# Mutations in a minibinder against the phosphocarrier protein HPr

The starting design is a helical minibinder of 85 residues that rests its second and third helices against the phosphocarrier protein HPr from Clostridia.

Target sequence: MVKEKITVVNKSGIHMRPATELSKLAAGLSSDIKILSGGNEINPKSILILMSAGITKGTEIEVICEGETEEQDLKVLLEAIAGGLGEA

Starting design: SISEREKRRARRWLSLIKKQAKKVIADPKMSAETVKKAEYVRDAIEEEEHVIYSTKAVKNIARAILAAGGIGDDLAKLAREIINQ

Modelled complex:
């Protein structure tokens, strides 16, 4: 299991487009993936849950990966989140 | 804790959003991009509405829908109305 905290950079937070991009990315990875935000455990494969979480610009989240490729999967997710999930 | 009345209100608001998204999808005058966004909204609600219990969560969903833009005027109006409850 690996995990790291990261700050969301999207101007409008995790709205429909970045939620879709994060969900697609997470679904294509082999690890079991969880996001912690505001004390809540979020399944990043659920667009509705992502949008419901109220993740805004500057929100700190924690990404958790567990599996055979957990270190690479975490790196991929962190790079995508830091890059703005298609809104850079 | 979240009351049964609040849970029912949250589910009613999600149902209204889904219904309005279906109207956007069925409207032949809507652009392909707008229809695609409405399909994402409909599908997300149909698949996952059972995990949404609070009006706060639904207001956040409404804000995320508005932030996407280009979702049809009636769906945007509904989202703003929900946010302002």
């Amino acid at each position: 299991m690996v995990k790291e905290k990261i700050t969301v950079v999207n101007k409008s937070g995790i709205h429909m487009r970045p939620a879709t991009e994060l969900s697609k990315l997470a679904a294509g990875l082999s690890s079991d993936i969880k996001i912690l935000s505001g004390g809540n455990e979020i399944n990043p494969k659920s667009i509705l849950i992502l949008m419901s979480a109220g993740i805004t610009k500057g929100t700190e989240i924690e990404v958790i990966c567990e599996g055979e490729t957990e270190e690479q999967d975490l790196k991929v997710l962190l790079e995508a989140i830091a890059g703005g999930l298609g809104e850079a | 804790s979240i009351s049964e009345r609040e849970k029912r209100r949250a589910r009613r608001w999600l149902s209204l959003i889904k219904k309005q998204a279906k109207k956007v999808i069925a409207d032949p005058k809507m652009s392909a991009e707008t229809v695609k966004k409405a399909e994402y909204v409909r599908d997300a609600i149909e698949e996952e509405e059972h995990v949404i219990y609070s009006t706060k969560a639904v207001k956040n969903i409404a804000r995320a829908i508005l932030a996407a833009g280009g979702i049809g005027d009636d769906l945007a109006k509904l989202a703003r109305e929900i946010i302002n409850q």

On binder helix 2, K37 and Y40 meet target M16 and T20, while A44 and E48 lie against target L48. The following loop places V51 and I52 beside target I49 and L48. On helix 3, N60 hydrogen-bonds to the backbone of target S52, I61 covers target L48, M51 and S52, and A64, A67 and A68 lie along target H15 and M16.

Every structure and binding change described here is a computed prediction, not a measurement. Each variant is made from, and compared with, the best design so far, called the working design.

## Y40I

Binder Y40, on helix 2, leans against target T20 and is replaced by isoleucine. Predicted binding is much stronger, and the variant becomes the working design. I40 contacts target M16 instead. A compact, branched hydrocarbon probably fits beside this methionine more easily than a long aromatic side chain with a polar tip.

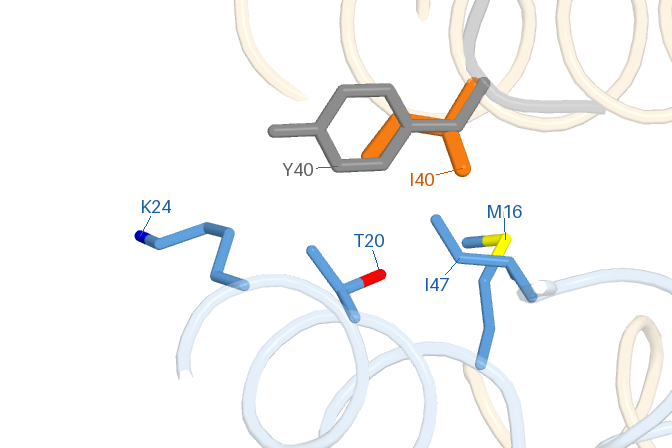
Y40I with target M16, T20, K24 and I47; in the close-ups, the old side chain is gray, the new one orange and the target's residues blue. Throughout, dashed lines are the polar contacts of just the one model drawn; only those that persist from model to model count as bonds in the text.

## V51Y and I61W

Aromatic residues replace binder V51, which touches target I49, and I61, which covers target L48, M51 and S52. Predicted affinity falls sharply, and neither mutation is kept. The variant cannot be placed reliably on the target, so its contacts are unknown. Crowding by one or both rings is a plausible cause.

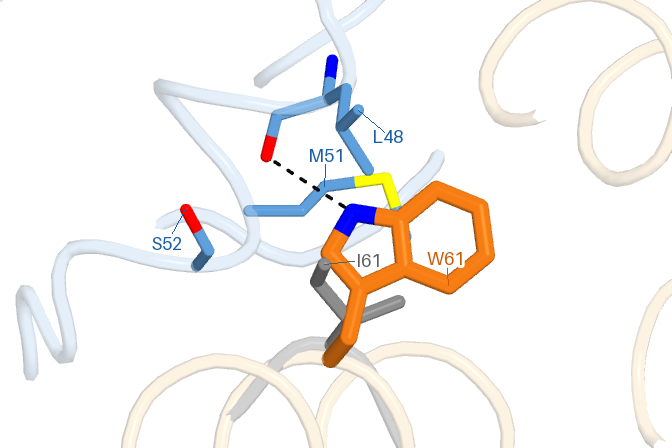
I61W with target L48, M51 and S52.

## K37I and A79L

Binder K37, which lies against target M16, becomes isoleucine, and A79, on helix 4 with no lasting target contact, becomes leucine. The pair is expected to enhance affinity, and both mutations are carried forward.

I37 stays on M16, and L79 remains out of steady contact. Elsewhere, binder E33 gains a salt bridge to target R17, the backbones of binder A64 and target M16 form a hydrogen bond, and binder I65 reaches target M51. An uncharged, hydrophobic partner for M16 is the likelier source of the gain, although the mutations are not tested separately.

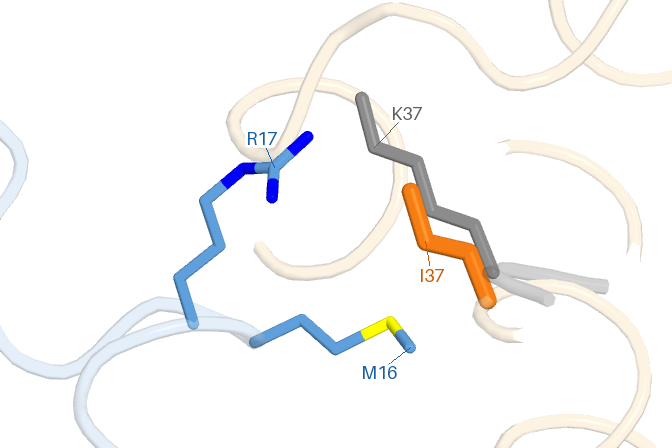
K37I with target M16 and R17.

## I61V and A64W

On helix 3, binder I61 shortens to valine over target L48, M51 and S52. Tryptophan replaces A64, which touches target H15 and M51 and bonds to the M16 backbone. The result is a large predicted loss, and the working design stands. No dependable binding arrangement emerges. Because the two backbones meet at position 64, there is probably too little room for an indole ring.

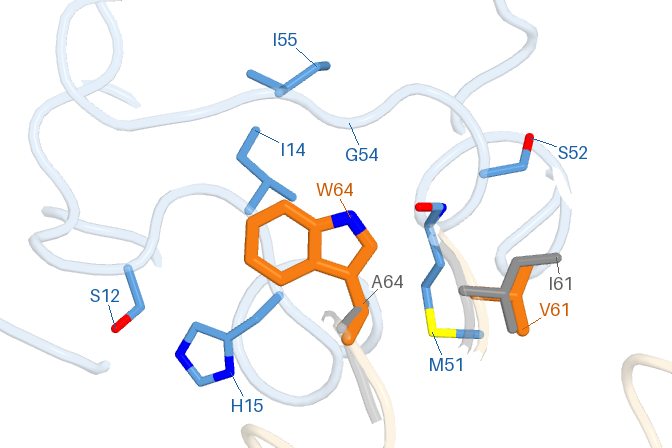
A64W and I61V with target S12, I14, H15, M51, S52, G54 and I55.

## A44Y and I61D

Binder A44 and I61, which both contact target L48, become tyrosine and aspartate. Computed binding goes down steeply, and the pair is discarded. The modelled complex is too uncertain to supply contacts. Aspartate would bring a charge against the nonpolar target L48 and M51, and tyrosine could overfill the space at 44; either might account for the loss.

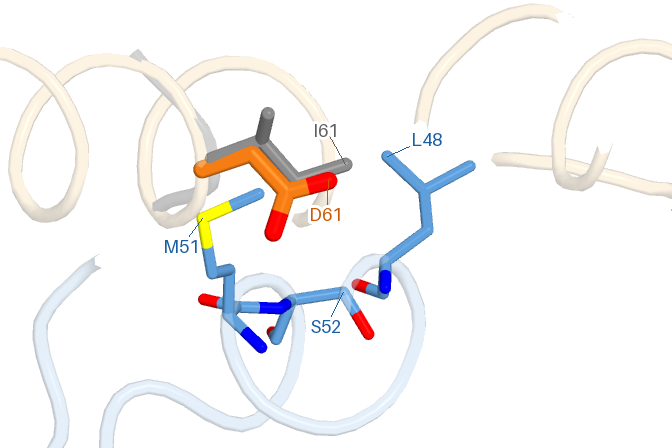
I61D, with the variant laid onto the earlier design's pose, beside target L48, M51 and S52.

## A64L

Leucine alone replaces binder A64, next to target H15, M16 and M51. Predicted binding is much weaker, so alanine stays. L64 still touches H15 and M51 and keeps the backbone hydrogen bond to M16, so the contacts do not explain the loss. The larger side chain may strain the close approach of helix 3.

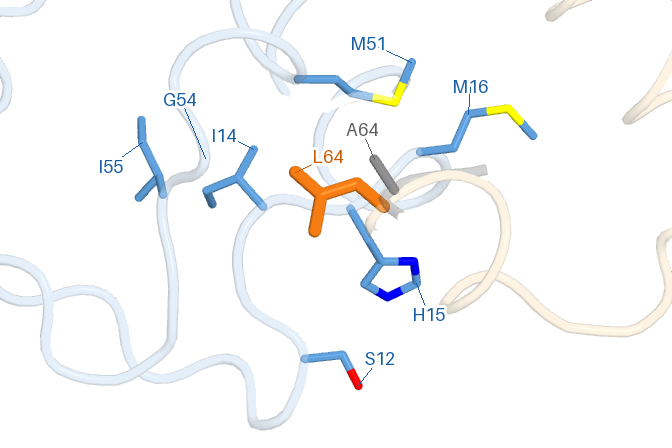
A64L with target S12, I14, H15, M16, M51, G54 and I55.

## E48Y and I61V

Binder E48, which in the working design hydrogen-bonds to target S46 and touches L48, becomes tyrosine. I61, over target L48, M51 and S52, becomes valine. These mutations are expected to reduce affinity and are not adopted. V61 keeps the same partners, whereas Y48 lies against S46 and L48 without the hydrogen bond. Binder A44 also loses touch with target L48. The missing bond is a possible cause, but this pair alone cannot establish it.

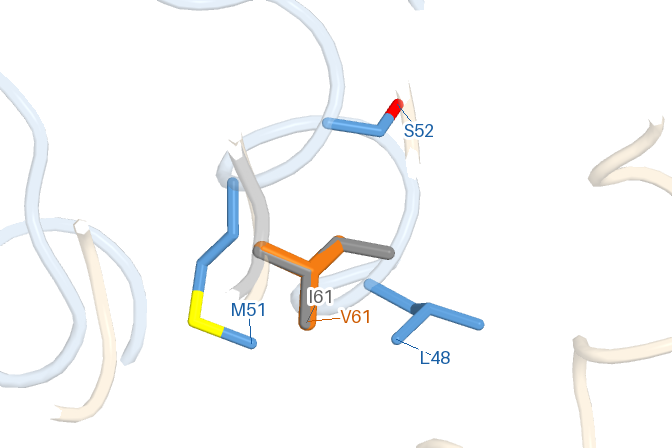
I61V with target L48, M51 and S52.

## I61V

Binder I61, in contact with target L48, M51 and S52, now changes to valine on its own. Predicted affinity is essentially unchanged, and the working design keeps isoleucine. V61 retains those partners, and binder A44 again parts from target L48. Since these changes are tolerated, the preceding loss points to E48Y, and the earlier loss with I61V and A64W points to the tryptophan.

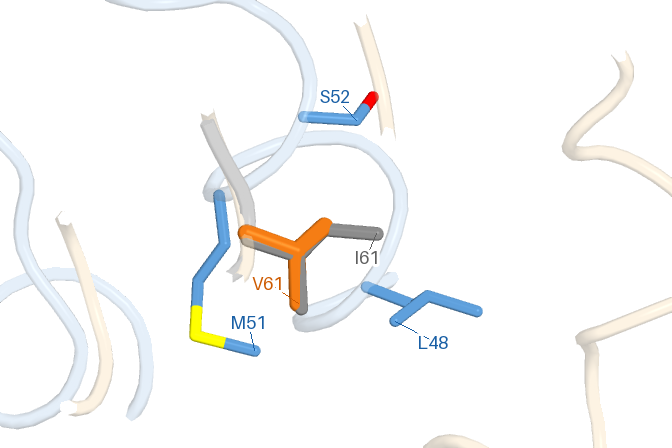
I61V as a single mutation, with target L48, M51 and S52.

## E48D and A64G

Binder E48, the hydrogen-bond partner of target S46, shortens to aspartate, and A64 gives up the methyl group that touches target H15 and M51. Predicted affinity rises, and both mutations enter the working design.

D48 keeps the bond to S46 and the contact with target L48, while G64 retains only the backbone bond to target M16. The shorter acid may hold the serine hydroxyl with less flexibility to lose, and glycine may ease the meeting of the backbones. This variant does not separate their contributions.

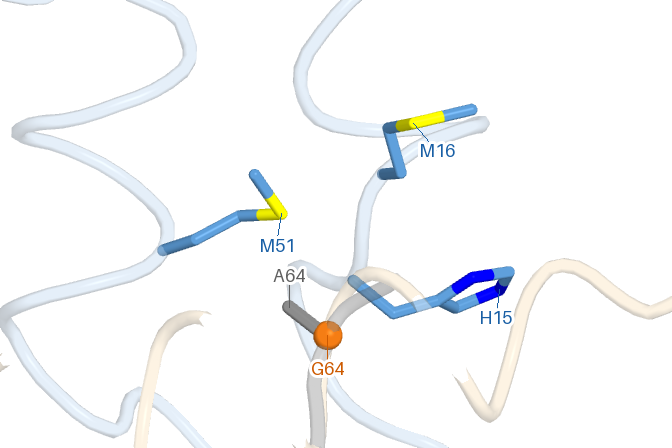
A64G with target H15, M16 and M51.

## E33D and I37W

Aspartate replaces binder E33, which forms the salt bridge to target R17, and tryptophan replaces I37 on target M16. Computed binding stays about level, and neither is kept. D33 has no steady partner, but W37 spans M16 and R17. Binder V41 and I65 also reach M16, and A68 rests on R17. The added packing may offset the lost bridge, or the bridge may contribute little.

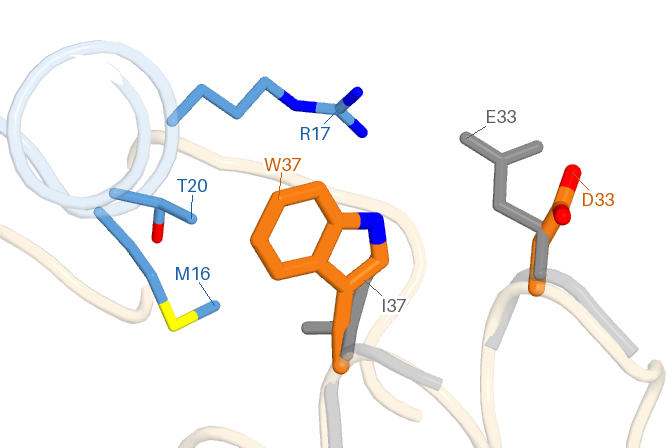
I37W and E33D with target M16, R17 and T20.

## E49S and A68G

Binder E49, a loop residue that only grazes target L48, becomes serine. A68, which touches target M16 and makes a backbone hydrogen bond with R17, becomes glycine. There is no clear predicted gain or loss, so the working design is retained. S49 remains marginal, and G68 trades the M16 contact for a further backbone bond, to target H15. Binder V41 and I65 meet M16, while the E33 salt bridge disappears. These exchanges appear to balance.

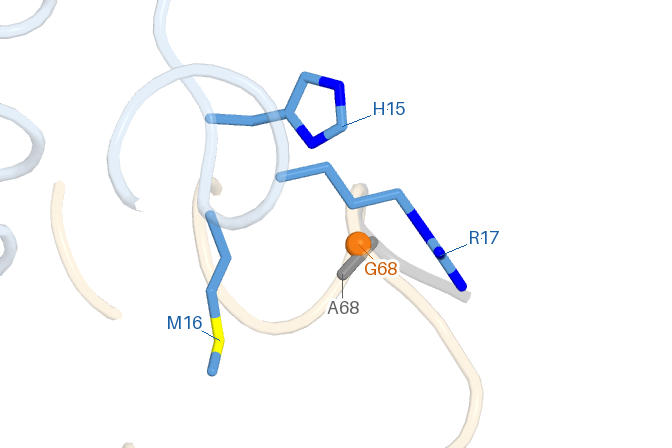
A68G with target H15, M16 and R17.

## E33K and I37V

Lysine reverses the charge of binder E33 opposite target R17, and valine shortens I37 on target M16. Predicted binding is about as strong as before, and the pair is not carried forward. K33 finds no lasting contact, and binder A68 loses its bond to R17. V37 still touches M16, joined by binder V41. The salt bridge seems dispensable while M16 stays covered.

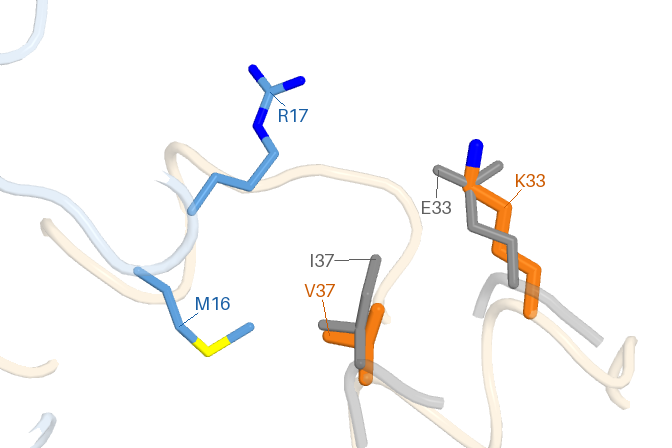
I37V and E33K with target M16 and R17.

## G64L

Binder G64, whose only contact is the backbone bond to target M16, becomes leucine. Predicted affinity drops steeply, and glycine stays. L64 keeps the bond and adds contacts with target H15 and M51. Farther away, binder V51 and I52 leave target I49 and L48, and binder Y53 meets target L48 and S52. As with A64L, excess bulk where the backbones approach is the likely problem, despite the added contacts.

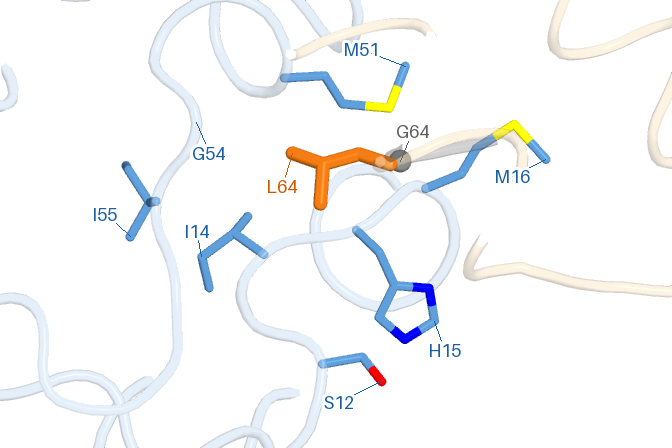
G64L with target S12, I14, H15, M16, M51, G54 and I55.

## A44V and D48Y

Valine replaces binder A44 against target L48, and tyrosine replaces D48, which hydrogen-bonds to target S46. A large predicted loss follows, and both are set aside. V44 touches target I47 and L48, and Y48 lies on S46 and L48 with no hydrogen bond. Both variants carrying Y48 lack this bond and fare worse, which suggests a preference for a carboxylate, though valine may add to the loss here.

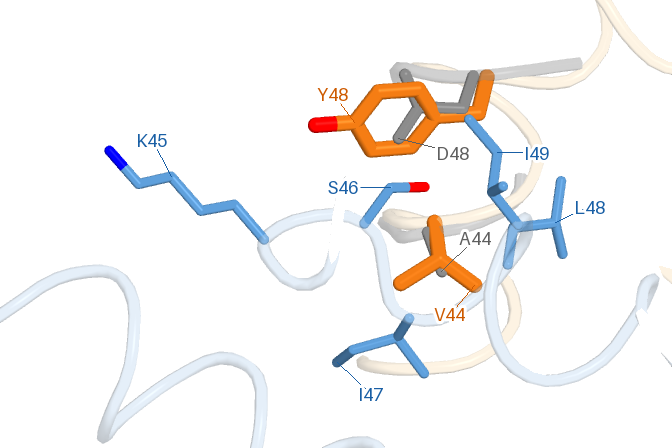
D48Y and A44V with target K45, S46, I47, L48 and I49.

## G64A and R80K

Binder G64, bonded to the backbone of target M16, returns to alanine, and R80, on helix 4 without a steady target contact, becomes lysine. Predicted affinity hardly moves, and the working design stands. A64 regains target H15 and M51, while K80 stays unengaged. Binder Y53 takes over from V51 and I52 as it does with G64L, so that shift alone is unlikely to explain the leucine penalty. Alanine's apparent parity with glycine also hints that E48D supplies much of the earlier paired gain.

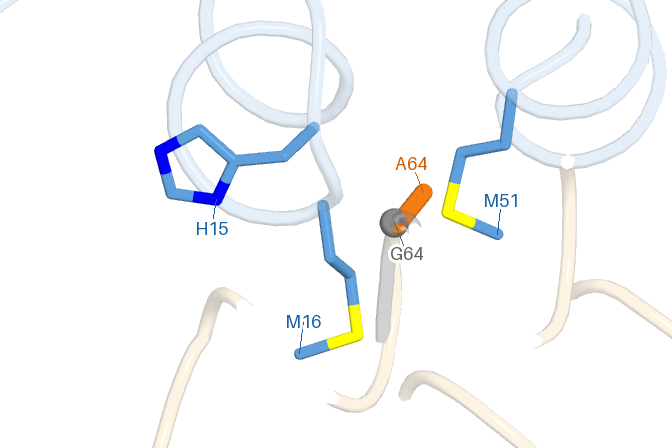
G64A with target H15, M16 and M51.

## A68M

Methionine replaces binder A68, which contacts target M16 and has a backbone bond with R17. Computed binding holds steady, and alanine is kept. M68 lies against both residues, binder I40 and V41 meet M16, and the salt bridge from binder E33 is lost. Position 68 seems to have room for a long side chain, unlike position 64 one turn away.

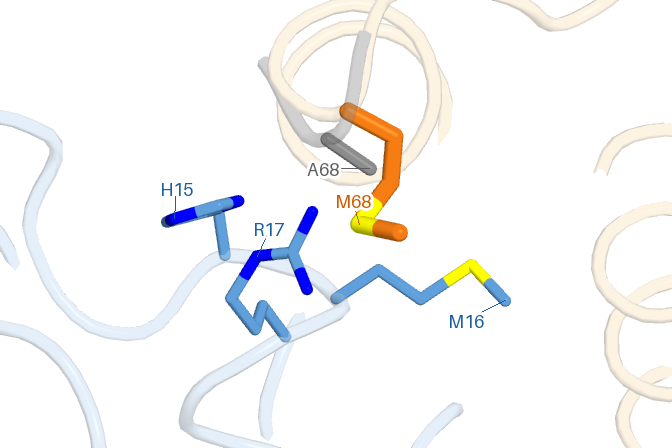
A68M with target H15, M16 and R17.

## A57L and I61Y

Binder A57, which only brushes target S52, becomes leucine, and I61, over target L48, M51 and S52, becomes tyrosine. The pair is expected to reduce affinity greatly and is dropped. L57 gains contact and a backbone hydrogen bond with S52, but Y61 no longer touches that serine. Binder A44 and I65 also lose target L48 and M51, respectively. The ring may wedge the surfaces apart, although a role for L57 cannot be excluded.

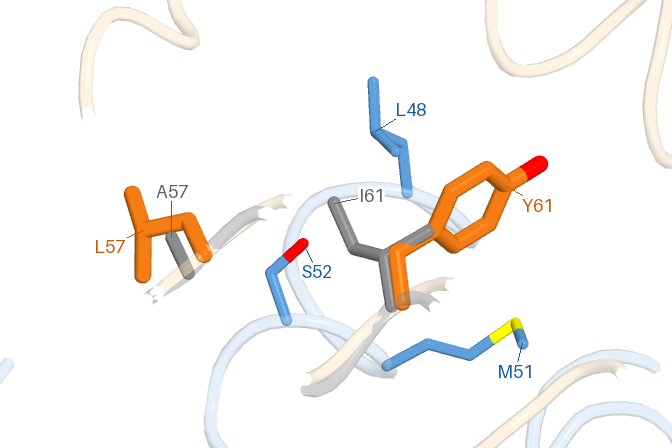
I61Y and A57L with target L48, M51 and S52.

## D48E and I65L

Binder D48, which bonds to target S46 and touches L48, returns to glutamate, and I65, against target M51, becomes leucine. Predicted binding is weaker, so neither mutation is retained. E48 touches S46 but lacks both the hydrogen bond and the L48 contact, while L65 reaches target M16 as well as M51. This fits the idea that aspartate holds S46 more reliably, though the altered shape at 65 may also matter.

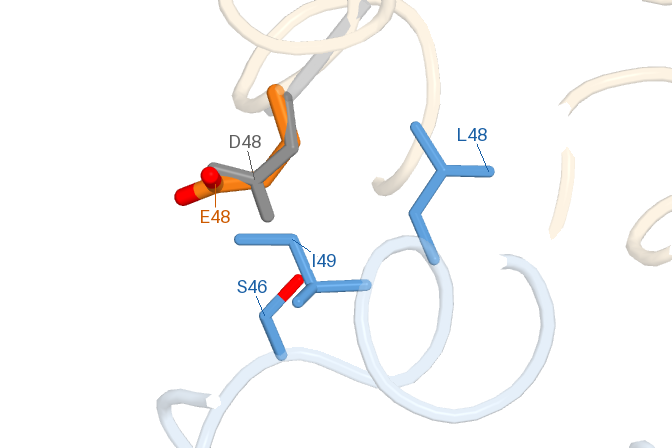
D48E with target S46, L48 and I49.

## I37M

Binder I37, resting on target M16, becomes methionine. Predicted affinity is much the same, and isoleucine remains. M37 reaches both M16 and R17 on the target, and binder I40 and V41 also contact M16. Together with the valine and tryptophan variants, this suggests that nonpolar character matters more than exact shape at 37.

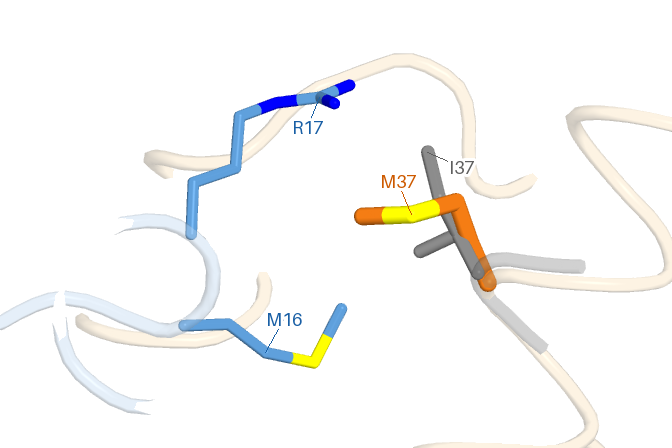
I37M with target M16 and R17.

## The design with K37I, Y40I, E48D, A64G and A79L

The best design overall is the working design established by E48D and A64G, which also carries Y40I, K37I and A79L. Its predicted binding is much stronger than that of the starting design, and its interface is modelled with confidence.

Final design: SISEREKRRARRWLSLIKKQAKKVIADPKMSAETVKIAEIVRDAIEEDEHVIYSTKAVKNIARGILAAGGIGDDLAKLLREIINQ

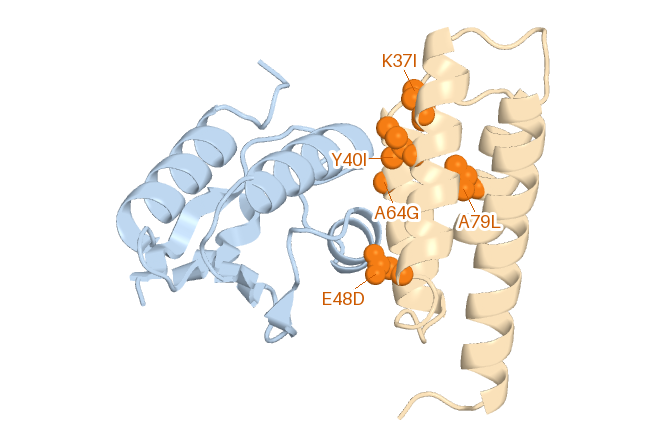
The whole final complex, with the target pale blue, the binder pale orange and the side chains that differ from the start as orange spheres.

The predictions favor a binder that covers target M16, L48 and M51 with nonpolar side chains of modest size. Isoleucine or valine suits binder position 61, with A44, V51, I52 and I65 nearby on the same target surface. Position 37 accepts a range of hydrophobic residues against M16. At 40, isoleucine is strongly preferred to tyrosine, although its M16 contact comes and goes and is not steady in the final model, so removing the ring may be what counts.

Among polar contacts, the predictions favor an acid at binder position 48, probably best as aspartate, to hydrogen-bond with target S46. Position 64 calls for glycine or alanine where its backbone meets that of target M16. Binder N60 also bonds to the backbone of target S52 but is never varied. Positions 33, 49 and 68 appear permissive.

The clearest things to avoid are bulk at 64 and tyrosine at 48. Aromatic residues or aspartate at 61, and residues larger than alanine at 44, also accompany large predicted losses, although each is tested only alongside another mutation.